A binder for this site on MacB, the macrolide export ATP-binding/permease protein, faces a mixed chemical problem. Aromatic and aliphatic side chains lie among arginines and carboxylates, so covering the nonpolar surface means also accommodating charged groups that are costly to take out of water.

The target sequence is: MHALAGINLNLTRGSFNVVMGPSGSGKSTLLYLLGGLDWPTSGAIEVDGEAVAGMDENDLAVYRRTRIGFIFQAFNLVGSMTALENVAFPLRFAGITPAERQKRALEVLEQVGLADRVQHKPIELSGGQQQRVAIARALINNPSLILADEPTGNLDSVSGYAIMQLLSQLQQAGKTILVATHDPRMLTFASNVIYLMDGIVVSEQDYQESIQQPIIQQGGRL

The starting design, a 64-residue minibinder, is: MLSREEVKKKAKERAEEILREKGLKVKNLRIAVGEDGDDAPVAIEFIYEESGKLKSQSFVIPRR

Predicted starting complex, target first:
Amino acid sequence: MHALAGINLNLTRGSFNVVMGPSGSGKSTLLYLLGGLDWPTSGAIEVDGEAVAGMDENDLAVYRRTRIGFIFQAFNLVGSMTALENVAFPLRFAGITPAERQKRALEVLEQVGLADRVQHKPIELSGGQQQRVAIARALINNPSLILADEPTGNLDSVSGYAIMQLLSQLQQAGKTILVATHDPRMLTFASNVIYLMDGIVVSEQDYQESIQQPIIQQGGRL
Amino acid sequence: MLSREEVKKKAKERAEEILREKGLKVKNLRIAVGEDGDDAPVAIEFIYEESGKLKSQSFVIPRR
């Protein structure tokens, strides 16, 4: 795991943020830090006016439960559960009654366009539909910050673009979005782009210069 | 019927076993027991990093 060095980051409320960087640049570590899953070694992180780096473990547990939704490249659905049951699953940890969990899960499944699939199990859903279930699950606690790690990486081009549009719709509804991705189409939705190289936030210019330097010269031009 | 404490112990052991086989440590483990009544399955969720990707796993253990 590559540790991030001295990151100072402030995510503006309601923004769509994209993290670009090569493999091993620290993108997943940044998501850990923003999601309250790890402590920064140094630097300051602020989300919606809260200084995440200053929180103790009790504060971080509340922050993760109430403020953060995680979306993963792997859908991570429980195969024996329906879409409804998968979406409602996180509410079990908050002590919400089964009836209230079902009610909330139905509302969120409608938001992601799956009102007609609520009783389907993952094997009965397309990859794009499974990711919509995973997004609904991430939304069930009404987080203000959505953190997505390669959310379209297991999807075909059409399904992937539909997921990008869904994330954009969530941002337009007031969510703050941060996506770590390789898909350049995601940049068309970005209000802010964060470039990572070797665990350091760099400028767009430095990033572009770094990726444009060839390792092997061919044809005699540079 | 397993006690609440016995179910939590089994759930933790299962999560640690899964991650140990992968050479990973649990980052964020949650266990819910008895919140839906005495017969409700125990819900477990944990988050970890593998091969540079964030991952989670969720499962249930019968309480009976």

All structures and binding effects described here are computed, and only experiment could confirm them. Substitutions are always in the binder, and each round is compared with the baseline, the best design so far.

Round one puts aspartate in place of both Ala32 and Ser56, and glycine in place of Asp36. Predicted affinity decreases. In the baseline, Ala32 rests against the target's Arg92 and Phe93, Asp36 touches its Pro98, and Ser56 meets its Phe72 and hydrogen-bonds to its Asn76. The variant cannot be placed reliably, so a penalty for charges beside aromatic rings is only a conjecture.

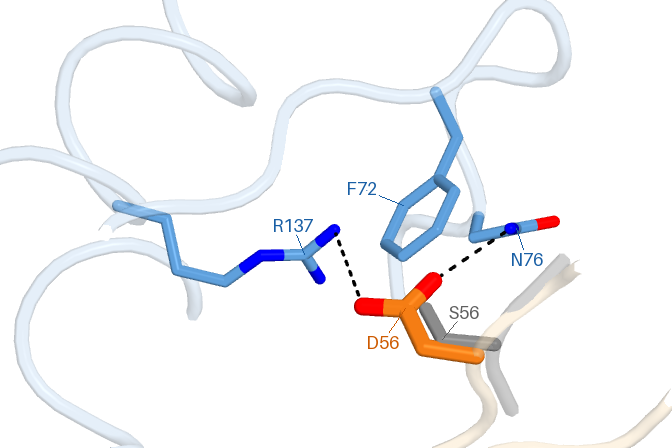
Aspartate in place of Ser56 near target Phe72 and Asn76, with the old side chain gray, the new one orange and target residues blue. Throughout, dashed lines are the polar contacts of just the one model drawn; the text goes by what most predictions agree on, which may be fewer bonds.

With lysine in place of Ala32 and asparagine in place of Lys55, round two increases predicted affinity. Lys32, on the first strand, keeps contact with target Phe93, probably through its methylene chain, but leaves target Arg92. Position 55 only grazes the target before and after. The binder's Glu35 gains a backbone hydrogen bond to target Arg92, while its Lys27 loses a salt bridge to target Asp38. Neither substitution can be credited alone, and both enter the baseline.

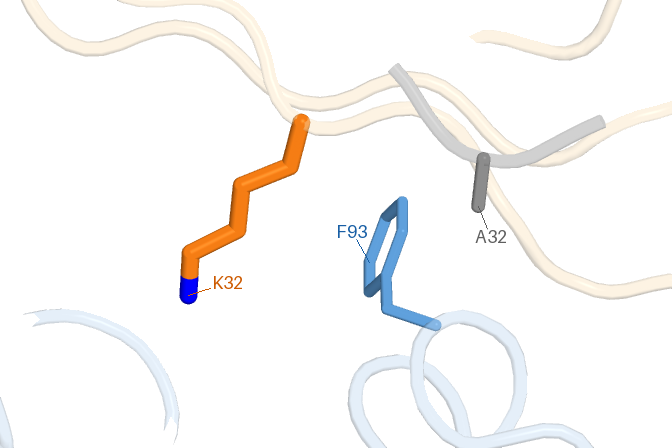
Lysine in place of Ala32 beside target Phe93, with the old binder laid onto the new pose.

Round three puts phenylalanine in place of Leu54, and predicted affinity increases. On the third strand, the leucine touches the target's Leu31, Tyr32, Phe70 and Phe72. The ring instead lies against target Tyr32 and Leu37, and this position's backbone hydrogen bond moves from target Asp149 to Tyr32. Asp149 now pairs with the binder's Lys53. A broad aromatic face plausibly suits this ring-rich patch, and Phe54 is carried forward.

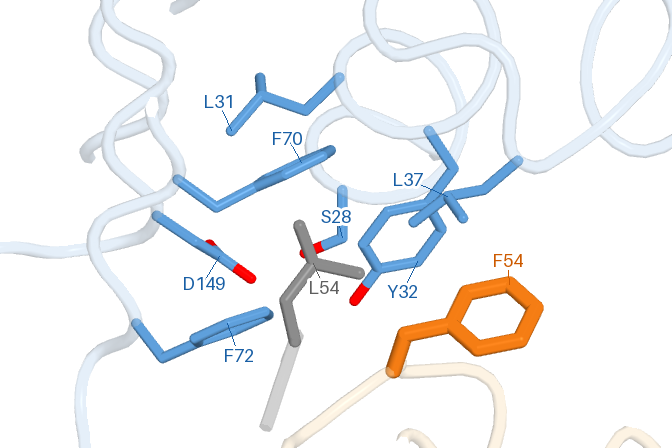
Phenylalanine in place of Leu54 among target Tyr32, Leu37, Phe70, Phe72 and Asp149.

Round four combines glutamate in place of Asp39, methionine in place of Ala43 and lysine in place of Gly52. Predicted affinity increases greatly. On the second strand, Glu39 forms a salt bridge to target Arg92, where the shorter aspartate has no lasting partner. Met43 touches only target Phe93, whereas alanine also meets Phe89 and Arg92, and Lys52 merely brushes the surface. The whole binder shifts, restoring the bridge from Lys27 to target Asp38 and letting its Asn28 hydrogen-bond to target Leu37 and Asp38.

The gain belongs to the combination, and all three substitutions are kept. In this new baseline, Phe54 lies against the target's Leu37, Phe70 and Phe72.

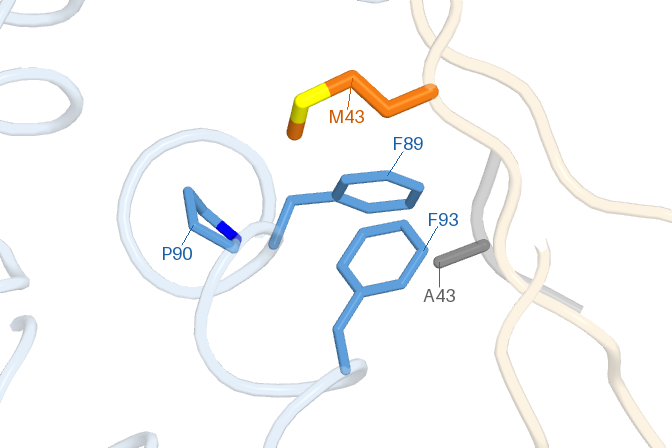
Methionine in place of Ala43 near target Phe89 and Phe93, with the old binder laid onto the new pose.

In round five, asparagine in place of Asp36 and glycine in place of Asn55 decrease predicted affinity sharply. From its loop, Asp36 forms salt bridges to target Arg92 and Arg101. The neutral amide still touches Arg92 and bonds to its backbone, but cannot pair charges. Gly55 meanwhile gives up a hydrogen bond to target Asn76. Either loss could matter, and the baseline stands.

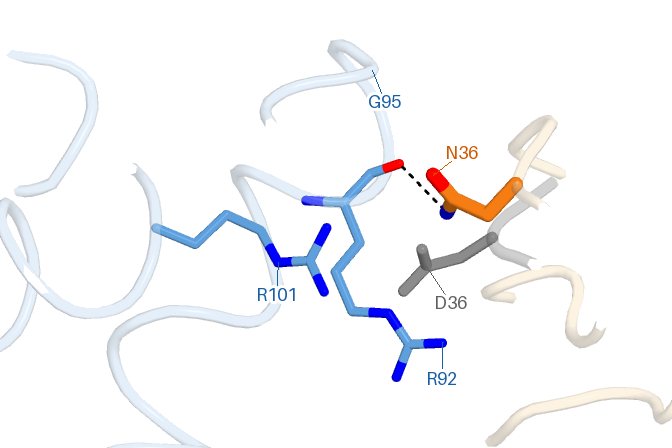
Asparagine in place of Asp36 near target Arg92, Gly95 and Arg101.

Round six tries glutamate in place of Asp36 and threonine in place of Phe54, with a large decrease in predicted affinity. Glu36 keeps both salt bridges, and Thr54 touches the same residues as the ring, so the contacts alone do not explain the result. A small, polar threonine may cover the nonpolar patch poorly, though the longer acid could also carry a cost.

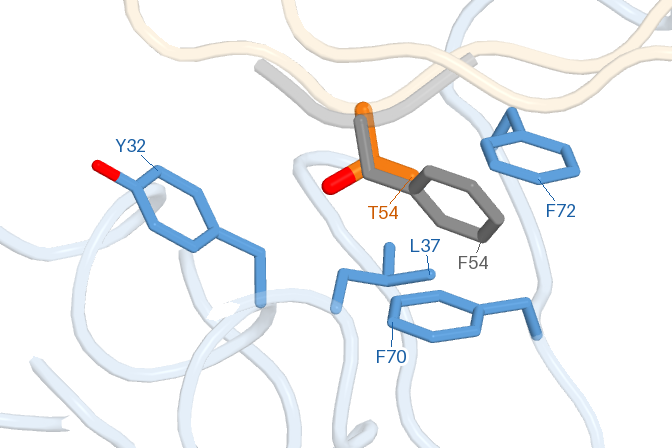
Threonine in place of Phe54 among target Tyr32, Leu37, Phe70 and Phe72.

Isoleucine in place of Arg30 and serine in place of Asp36 make up round seven. Predicted affinity decreases steeply. Arg30, on the first strand, forms a salt bridge to target Glu57 and a hydrogen bond to the backbone of target Leu37, although it lies near the like charge of target Arg64. Isoleucine only skims Arg64, and Ser36 finds no steady partner. The bridge from the binder's Glu39 also disappears. Any relief of repulsion appears outweighed by the lost ion pairs.

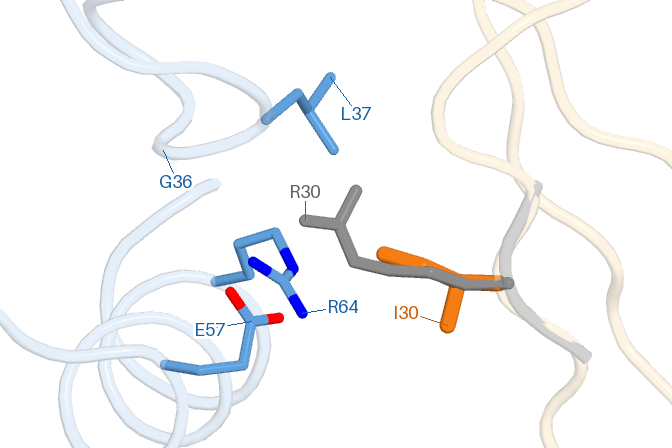
Isoleucine in place of Arg30 near target Leu37, Glu57 and Arg64.

Round eight places tryptophan in place of Glu39, and predicted affinity decreases. The salt bridge to target Arg92 gives way to a backbone hydrogen bond. The binder's Asp36 gains a backbone bond to the same arginine, while its Asn28 loses the bond to target Asp38. This lone substitution suggests that a complementary charge is worth more here than a large ring.

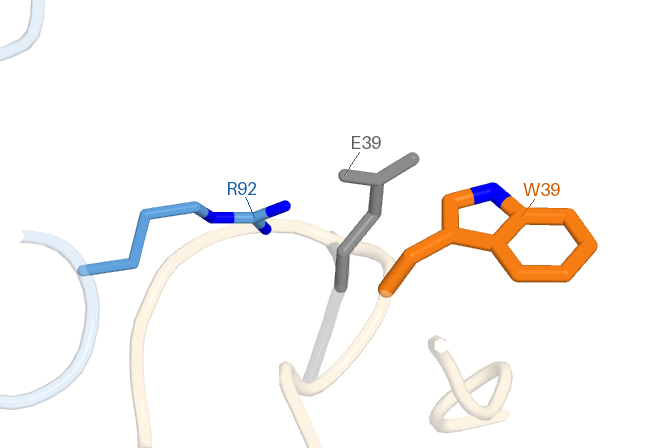
Tryptophan in place of Glu39 beside target Arg92.

Round nine brings lysine in place of Val42, phenylalanine in place of Asn55 and alanine in place of Phe59. The decrease in predicted affinity is large. Val42 and Phe59 make only glancing contact around target Phe89, whereas Asn55 hydrogen-bonds to target Asn76, as a phenyl ring cannot. No dependable arrangement emerges for the variant, so the cause could be that bond or a disturbance of the binder's own sheet.

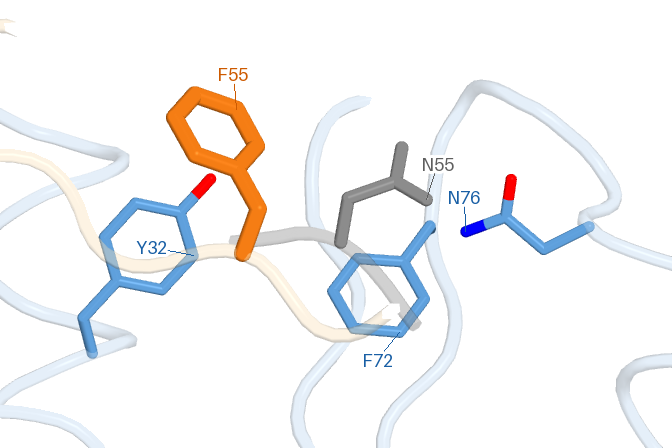
Phenylalanine in place of Asn55 near target Tyr32, Phe72 and Asn76.

With isoleucine in place of Phe54 in round ten, predicted affinity decreases greatly. Isoleucine retains the target's Leu37, Phe70 and Phe72 as neighbors, adds its Leu31 and Tyr32, and makes a backbone hydrogen bond to its Asp149. These contacts give no reason for a loss. Since leucine also fares worse than phenylalanine, the likely preference is for the size or flatness of the ring, beyond simple hydrophobicity.

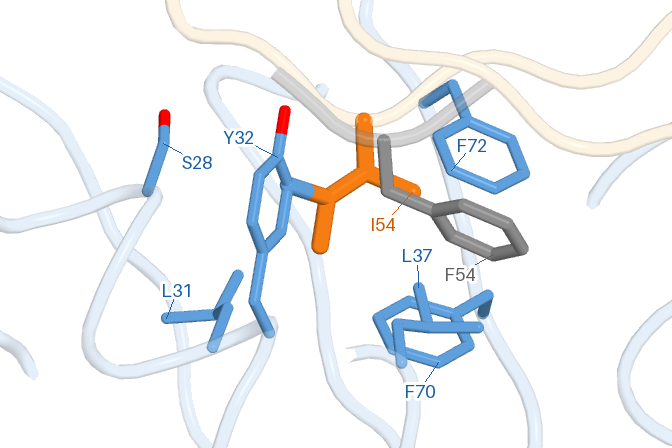
Isoleucine in place of Phe54 among target Leu31, Tyr32, Leu37, Phe70 and Phe72.

Round eleven, glycine in place of Ser58, decreases predicted affinity sharply. The serine sits on the third strand against target Phe89, and the variant's placement is uncertain. Glycine removes the side chain and frees the backbone, so it may both leave a gap and loosen the strand.

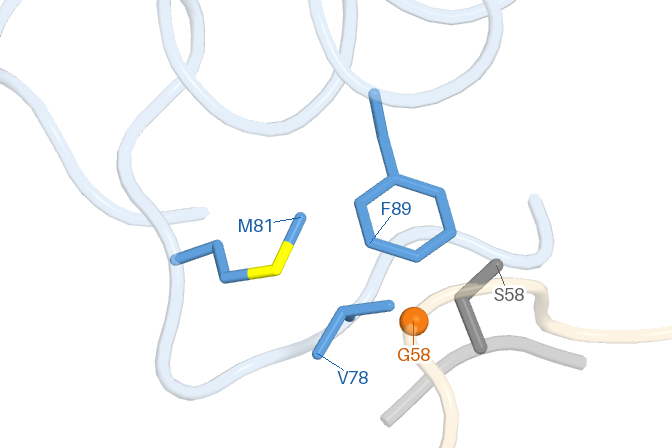
Glycine in place of Ser58 near target Val78, Met81 and Phe89.

Round twelve has leucine in place of Lys8, valine in place of Pro41 and threonine in place of Val60. Predicted affinity decreases by a wide margin. Position 8, in the helix, makes no lasting target contact in either form. Val41 keeps proline's contacts with target Phe89, Arg92 and Phe93, and Thr60 stays against Phe89. The contacts leave the loss unexplained, although lost proline rigidity or a hydroxyl beside the ring might contribute.

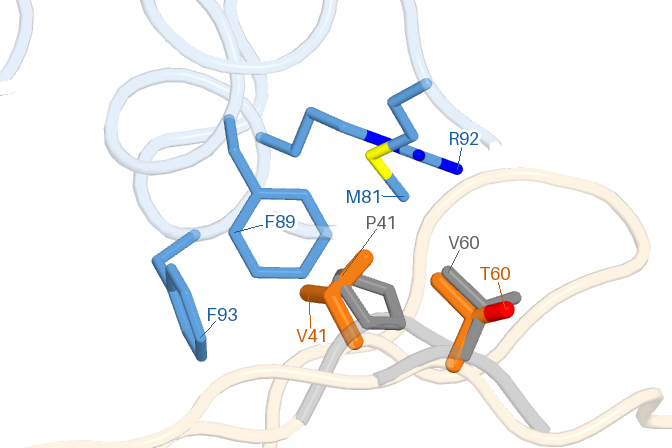
Valine in place of Pro41 and threonine in place of Val60 near target Met81, Phe89, Arg92 and Phe93.

In round thirteen, aspartate in place of Glu39 and leucine in place of Phe54 bring a large decrease in predicted affinity. Both restore starting residues, shortening the acid that reaches target Arg92 and removing the ring that covers target Leu37, Phe70 and Phe72. The result fits a need for reach and aromatic surface, but the modelled complex is too uncertain to show which contacts survive.

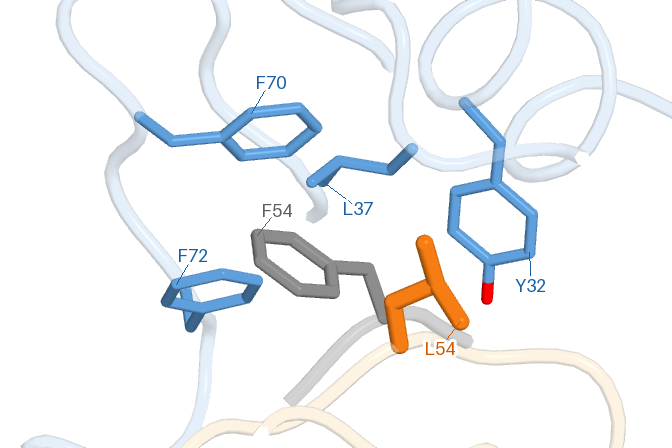
Leucine in place of Phe54 among target Tyr32, Leu37, Phe70 and Phe72.

Round fourteen sets aspartate in place of Asn28 and lysine in place of Arg30. Predicted affinity decreases strongly, and no trustworthy binding geometry is found. Both original residues hydrogen-bond to the backbone of target Leu37, and Asn28 also bonds to target Asp38. Aspartate lacks the amide donor and would face a like charge, while lysine keeps arginine's charge without its planar array of donors. Either could upset this polar network.

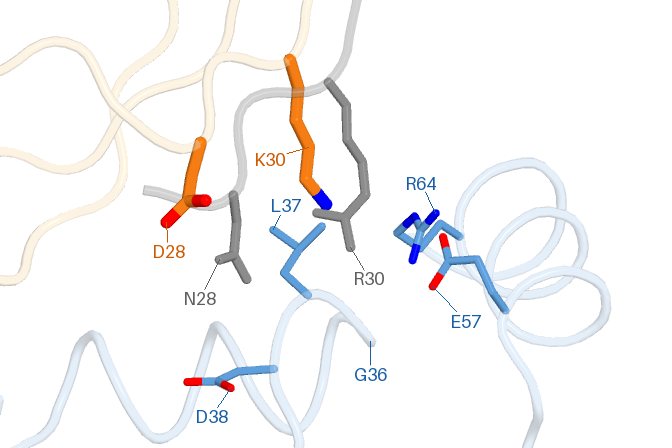
Aspartate in place of Asn28 and lysine in place of Arg30 near target Leu37, Asp38, Glu57 and Arg64.

Glutamine in place of Arg30, threonine in place of Pro41 and aspartate in place of Phe54 follow in round fifteen, and predicted affinity decreases greatly. The changes remove the charge that pairs with target Glu57, add a hydroxyl where proline meets target Phe89 and Phe93, and offer a carboxylate to the nonpolar patch around target Phe70. Each is a plausible penalty, but the variant's contacts cannot be established.

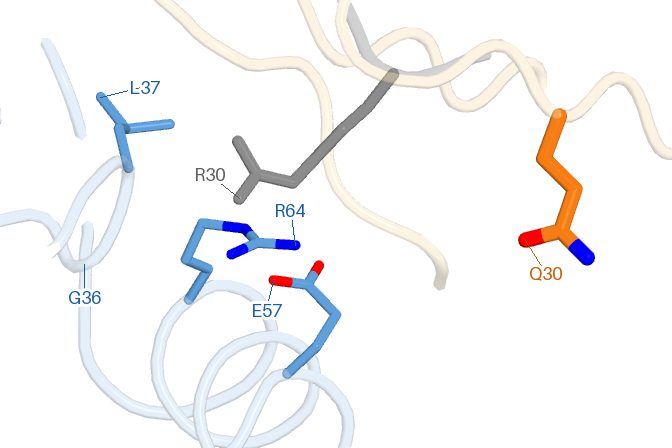
Glutamine in place of Arg30 near target Leu37, Glu57 and Arg64, with the variant laid onto the baseline pose.

Round sixteen introduces methionine in place of Val42, asparagine in place of Phe54 and serine in place of Gln57. Predicted affinity decreases steeply. Val42 is peripheral to the interface, but Phe54 covers nonpolar surface that an amide would probably suit poorly, and Gln57 makes a hydrogen bond to target Asn76 that serine may be too short to keep. Without a reliable complex, these remain inferences.

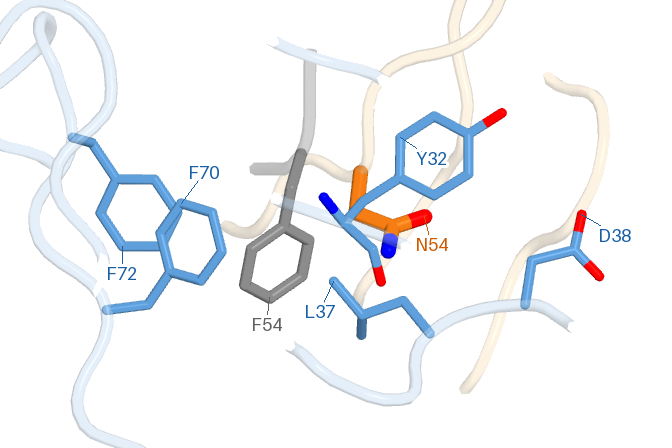
Asparagine in place of Phe54 near target Leu37, Phe70 and Phe72, with the variant laid onto the baseline pose.

The best design overall is the baseline from round four, carrying Lys32, Glu39, Met43, Lys52, Phe54 and Asn55. Its interface is modelled with confidence, and its predicted affinity is far above that of the start.

Its sequence is: MLSREEVKKKAKERAEEILREKGLKVKNLRIKVGEDGDEAPVMIEFIYEESKKFNSQSFVIPRR

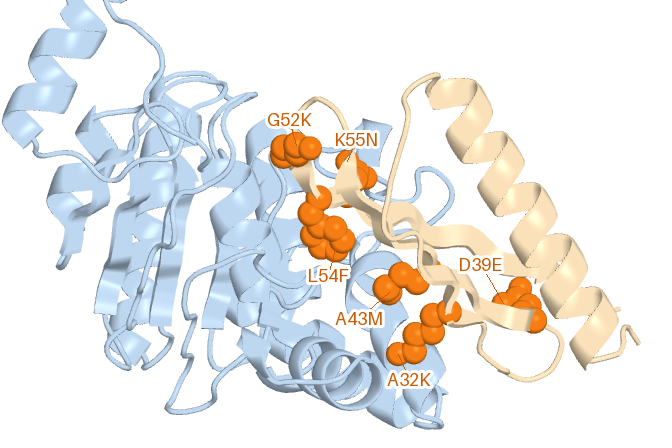
The whole final complex, with the target pale blue, the binder pale orange and side chains that differ from the start as orange spheres.

The predictions favor a binder that covers two nonpolar patches and pairs with the charges around them. The patch formed by target Leu37, Phe70 and Phe72 is best served by phenylalanine at binder position 54, the preference most clearly supported by single substitutions. The patch at target Phe89 and Phe93 is covered by the binder's Lys32, Pro41, Met43, Ser58 and Val60, of which only Ser58 is tested alone.

Around these patches, the favored binder offers Asp36 and Glu39 to target Arg92, with Asp36 also reaching target Arg101. Its Arg30 pairs with target Glu57, its Lys27 and Asn28 engage target Asp38, and its amides at 55 and 57 bond to target Asn76. Apart from Glu39, these polar preferences rest on combined substitutions or modelled contacts. The predictions disfavor aliphatic or small polar residues at binder position 54, glycine at 58, and neutral replacements for the charges at 30, 36 and 39.